The site to be covered on this bacterial HicB-like antitoxin domain protein poses a mixed chemical problem. Greasy side chains, glycines and charged groups lie close together across helix, strand and loop, and a binder must make up for the water it strips from any polar group.

Target sequence: MDYIAVIHKDADSDWGVSFPDFPGCVTAGETLEEARRMAAEALALHVRGLAEEGLSPPRPMTLDAVARHPDFADGVAVLVSLPEARPKNVRVNVMLPQADLEAIDARAREQGVSRSSFLLRAARAALTGPGAGCGAWSDRA

Starting design, a helical minibinder of 67 residues: SYISEVLMRMVLMVFKEFLELHKKEIPLKTAKEIVKKAMKSFKPYLSPEEYKKYKKFFEEIVKEVYQ

The two are predicted to dock like this:
């Protein structure tokens, strides 16, 4: 599935890339090639984030719609493909103390996220946190 | 506002992750430009109060990552 990215370059700025279908999915790069690569990575992360919240990506806008849009009409439109492989969700069962589960659900509700998303983000932070790579010199072999 | 709350939280967290992955490639000036462009893309969907609030959240993320 392909989405339109719009490339902008001002005289004194980096290459900017935005996605009309995804408000806030924006990146930049010092060269055009780097900006395009960063755009693909930004899109992939954004779509993964939507999936984790149980949201679907929108249907792609047409080129005509993008070309008429006042925010995008003066940029250069290119197609960016999402990777064909979608994140594979696996159902698992876990046992948690009731008080801890209640606290997890309360915090997830406050943040406007699902229980699954809350747990996944916490686990990812633990797997890739600031200290994980620094204290494990032997893992570099 | 509903859509902006859930979506905005997701976008902020994805933005932080993206900057952390690429901060060696993305200088601070460029990260600030990304915030400016992201806020422009949100402006039609936010009240002025929401816009000001989320702009502060994006700016705090940049400050946190590049500190």

Nothing here is measured: all structures and effects on binding are a model's predictions. Each variant changes the baseline, the best binder so far.

## Variant 1

How do F18I, H22K and T30S alter the way the binder recognises the target?

Result: Predicted recognition worsens sharply. In the baseline, F18 lies against target T27, M38, A42 and L45, while binder H22 and T30 hydrogen-bond to target E41 and D14, respectively. The variant cannot be placed reliably, and no single change can be blamed.

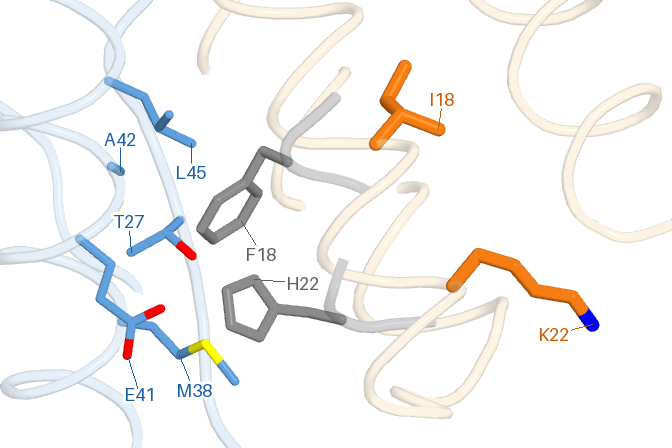
F18I and H22K overlaid on the baseline pose, with old side chains gray, new ones orange and target T27, M38, E41, A42 and L45 blue. Here and below, any dashes link polar atoms that lie close in one sampled model; only those that persist from model to model count as bonds in the text.

## Variant 2

In which direction does T30H move binding?

Result: Neither, as modelled. On helix 2, histidine keeps threonine's hydrogen bond to target D14 and adds contact with target G29 and E30, to no evident benefit. T30 stays.

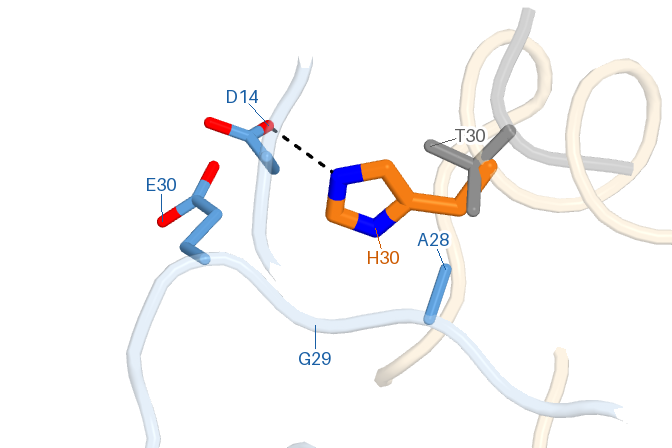
T30H beside target D14, A28, G29 and E30.

## Variant 3

Imagine the baseline with only M10L changed. How would its affinity compare?

Result: Much lower predicted affinity. On helix 1, M10 lies across target H46, G49, L50 and E53. Leucine misses E53, suggesting that methionine's longer, unbranched chain fits this surface better.

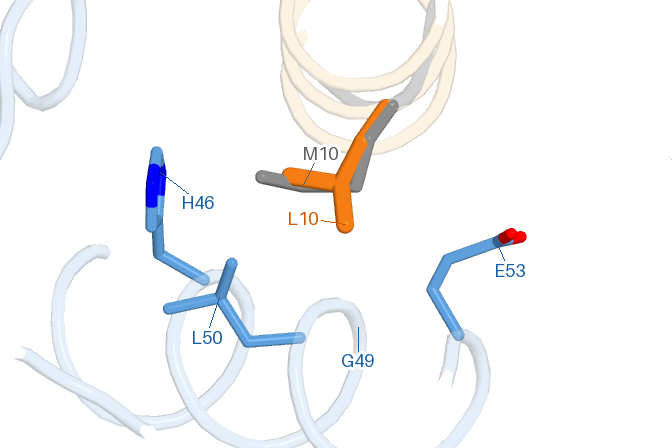
M10L against target H46, G49, L50 and E53.

## Variant 4

Would I26L, I34A and F42R help or hurt the interaction?

Result: Hurt, and badly, the model predicts. Binder I34 covers the target strand from V26 to A28, whereas alanine only grazes V26. Binder R42 brings a charge against target P23 and G24. Either could outweigh the closer fit of binder loop residue L26 to target M38.

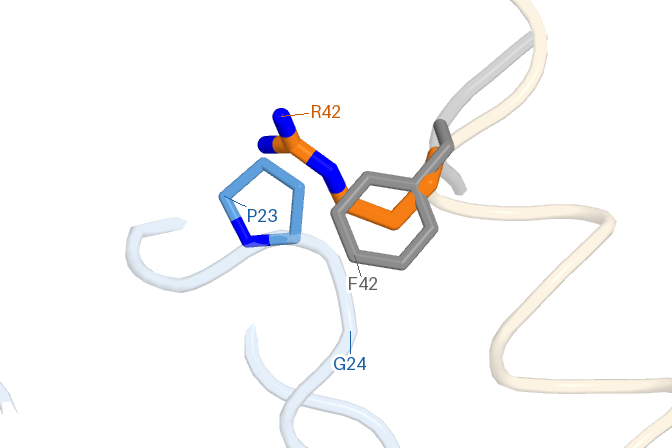
F42R beside target P23 and G24.

## Variant 5

Should F18H go into affinity maturation?

Result: Yes; it is predicted to boost binding and joins the baseline. Histidine keeps phenylalanine's contacts from helix 1, reaches target E41 and hydrogen-bonds to target T27. A ring with polar atoms seems to suit this partly polar patch, even though binder H22 loses its hydrogen bond to target E41.

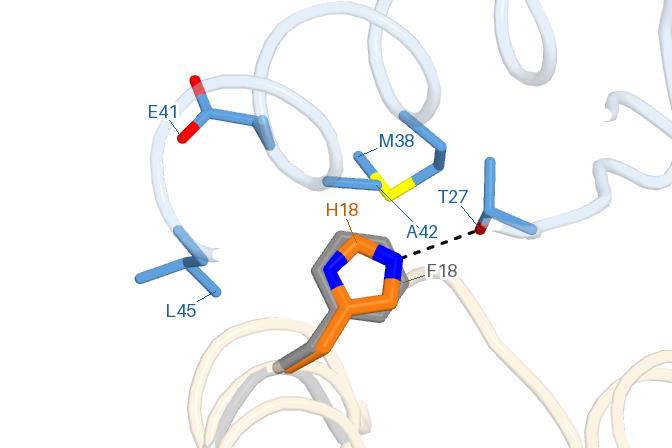
F18H among target T27, M38, E41, A42 and L45.

## Variant 6

True or false: V14L with E17K would favor binding?

Result: False; the pair is expected to disfavor it. Binder L14 adds contact with target G49, but K17 forfeits the salt bridge to target R48, and binder H18 slips off target L45. Charge reversal, added bulk or both may be responsible.

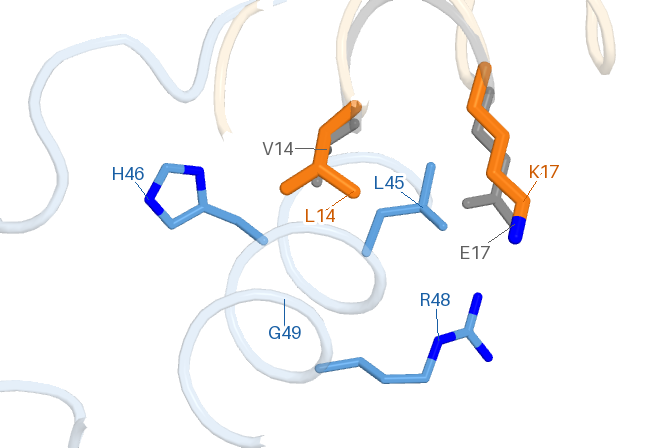
V14L and E17K facing target L45, H46, R48 and G49.

## Variant 7

How does V14N alter recognition of the target?

Result: Modelled recognition worsens. Asparagine hydrogen-bonds to the backbone of target L45 but leaves target H46, and binder M10 loses touch with target E53. The new bond probably fails to repay the cost of taking an amide out of water.

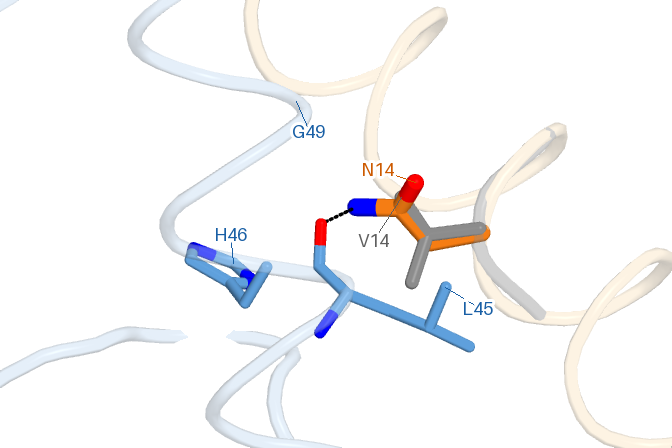
V14N near target L45, H46 and G49.

## Variant 8

Which way does binding move with E17D, K37E and S41A?

Result: No shift is predicted, so the baseline stands. The shorter D17 loses the bridge to target R48, and A41 cannot hydrogen-bond to the backbone of target G24 as serine does. A new hydrogen bond from binder E37 to target H8, or contacts gained elsewhere, may compensate.

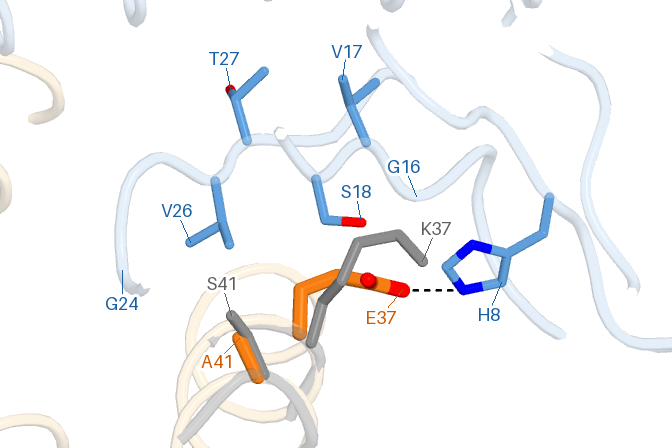
K37E and S41A near target H8, G16, G24 and V26.

## Variant 9

Suppose the binder differs only by L7R, V14A and K37L. How would its affinity compare?

Result: Comparable predicted affinity, so the baseline holds. Binder R7 settles against target L50, A14 keeps target L45 while losing H46, and L37 covers target G16 and V26 as lysine does. In this company, a small nonpolar residue at 14 appears tolerable.

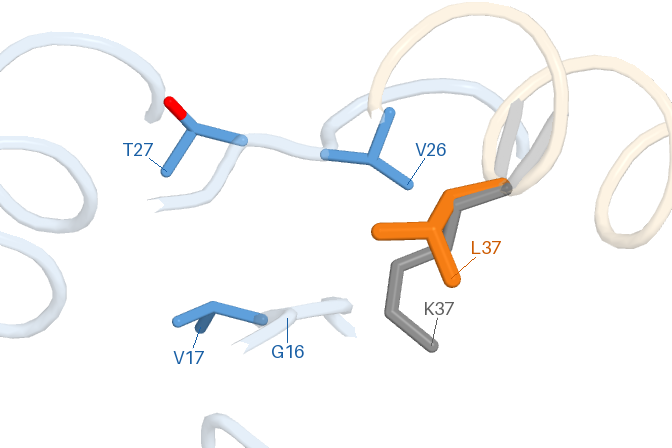
K37L over target G16, V17, V26 and T27.

## Variant 10

Would V14N with E17K help or hurt?

Result: Hurt, by a large computed margin. Lysine puts a positive charge near target R48 in place of a salt bridge, and binder H18 loses contact with target E41 and A42. The drop exceeds that for V14N alone, consistent with added repulsion.

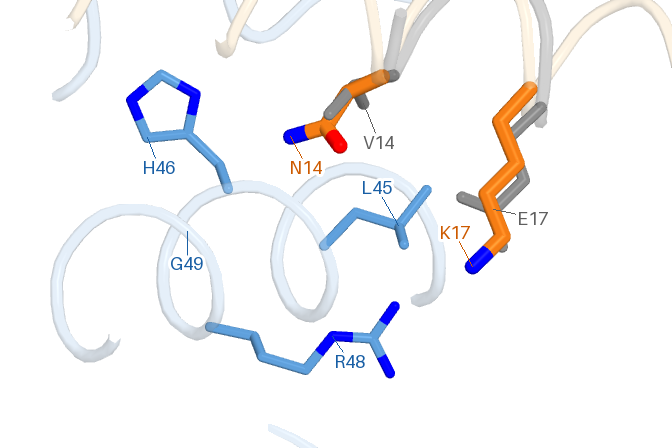
V14N and E17K opposite target L45, H46, R48 and G49.

## Variant 11

Should R9M and M13R go into affinity maturation?

Result: Yes; together they boost predicted binding and enter the baseline. Neither old helix 1 residue holds a lasting contact. Now M9 touches target G112, and R13 forms salt bridges with target E52 and E53. Charge pairing is a plausible cause, though this variant does not separate the two changes.

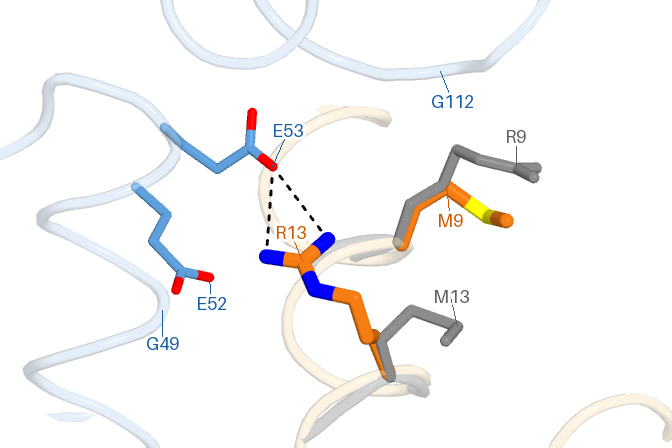
M13R and R9M with target G49, E52, E53 and G112.

## Variant 12

True or false: M9L would favor binding?

Result: False; modelled binding is essentially unaffected, and M9 stays. Leucine gives up the contact with target G112, which therefore seems to contribute little.

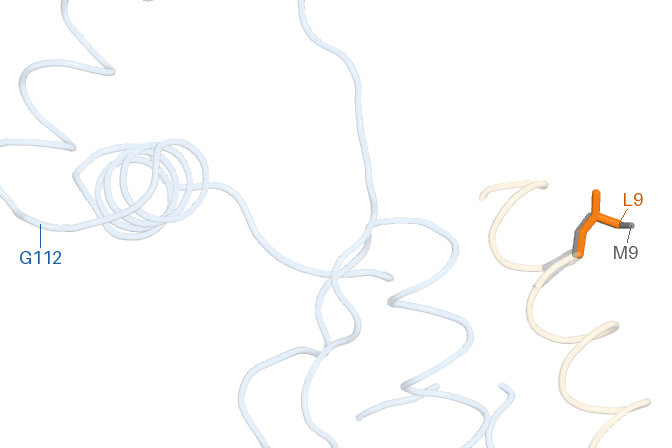
M9L near target G112.

## Variant 13

How do M9R, V11N and K37L alter recognition?

Result: Predicted recognition improves, and all three are carried forward. Binder R9 leaves target G112 and only brushes W137. Binder N11 trades valine's packing on target G24 for glancing contacts around it, and L37 keeps target G16 and V26. Binder L7 gains target L55, but the contacts do not clearly explain the improvement.

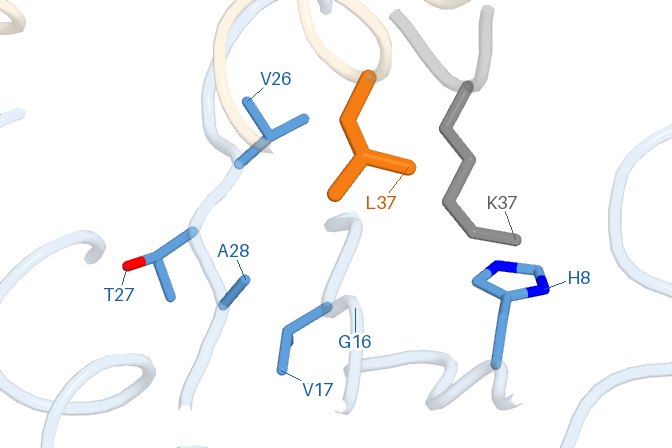
K37L amid target H8, G16, V17 and V26.

## Variant 14

In which direction do E33D and L37I move binding?

Result: Neither, by prediction, and neither is kept. Binder D33 loses packing on target S13 and D14, retaining both the hydrogen bond to that aspartate's backbone and the nearness to its like charge. Binder I37 adds target H8. These effects may be small or may cancel.

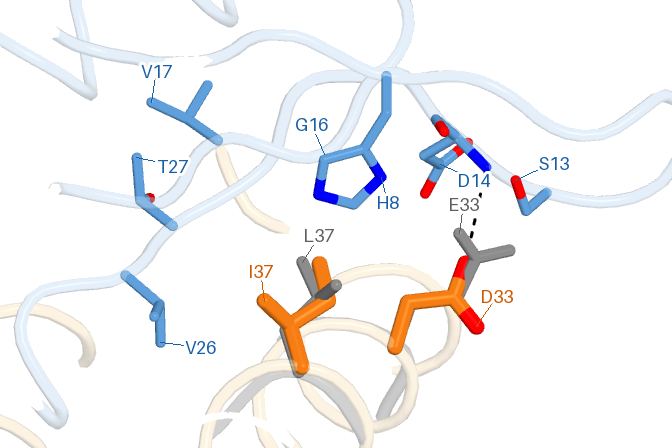
L37I and E33D by target H8, S13, D14, G16 and V26.

## Variant 15

Picture the baseline with just I3Y and F42L. How would its affinity compare?

Result: Expected affinity is roughly unchanged, so the baseline remains. Binder loop residue Y3 reaches target A132 and hydrogen-bonds to the backbone of target A136, while L42 adds target P23 and W137. A wider interface evidently need not be a better one.

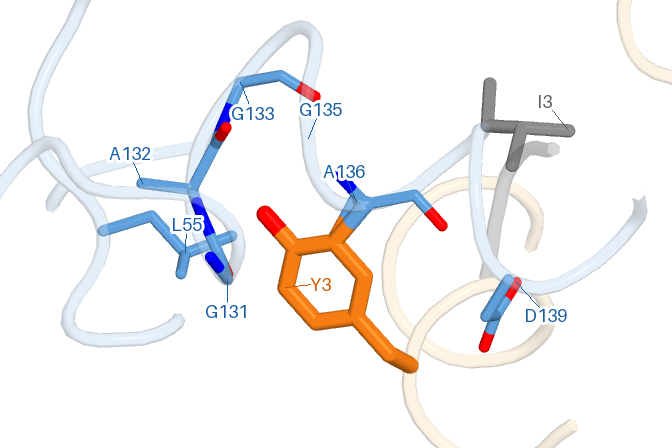
I3Y near target L55, A132 and A136.

## Variant 16

Would M10L, N11V and F57E help or hurt?

Result: Hurt, according to the model. Binder L10 again misses target E53, V11 regains target G24, and E57 on helix 3 loses phenylalanine's contact with target W137. M10L is a suspect, given its effect alone, but the others may contribute.

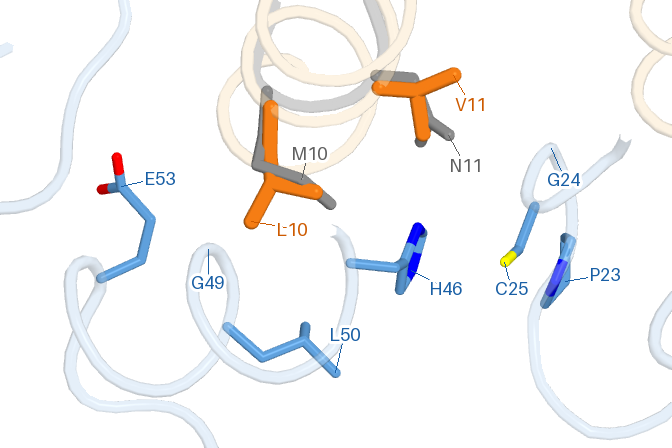
M10L and N11V with target G24, H46, G49, L50 and E53.

## Variant 17

Should E17I, E20P and I61E go into affinity maturation?

Result: No; they are predicted to undermine binding severely. Binder I17 cannot pair with target R48, and binder R13 loses its bridge to target E53. Positions 20 and 61 have no stable target contact, but proline may disrupt helix 1 and glutamate may unsettle the packing of helix 3.

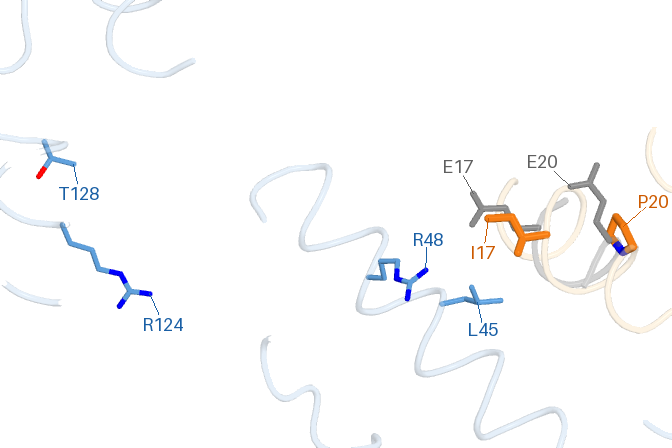
E17I and E20P with target L45, R48, R124 and T128.

## Which design ranks highest?

Variant 13 does, with predicted binding far better than the start, from which it differs by V11N, M13R, F18H and K37L.

Its sequence: SYISEVLMRMNLRVFKEHLELHKKEIPLKTAKEIVKLAMKSFKPYLSPEEYKKYKKFFEEIVKEVYQ

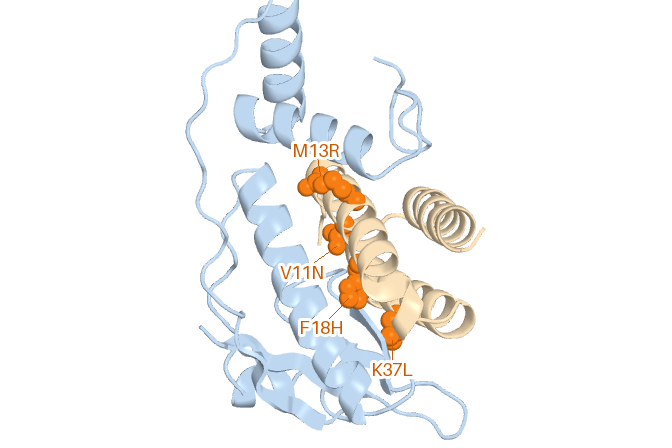
The final complex, with the target pale blue, the binder pale orange and side chains that differ from the start as orange spheres.

## What does this target want from a binder?

On binder helix 1, the predictions favor methionine at 10, stretching from target H46 to E53, and histidine at 18, packing while it hydrogen-bonds to target T27. They also lean toward a small nonpolar residue at 14 against target L45, and toward complementary charges: arginine at 13 for target E52 and E53, and glutamate at 17 for target R48.

On helix 2, the favored design lays hydrophobic I34 and L37 over the target strands around V26, with a nonpolar residue at 42 by target G24, although this evidence comes from combined changes. Binder positions 9 and 30 allow some latitude.

The predictions argue most directly against leucine at 10 and asparagine at 14. Combined changes also counsel against lysine at 17, alanine at 34, arginine at 42, and substitutions that threaten the binder's own helices.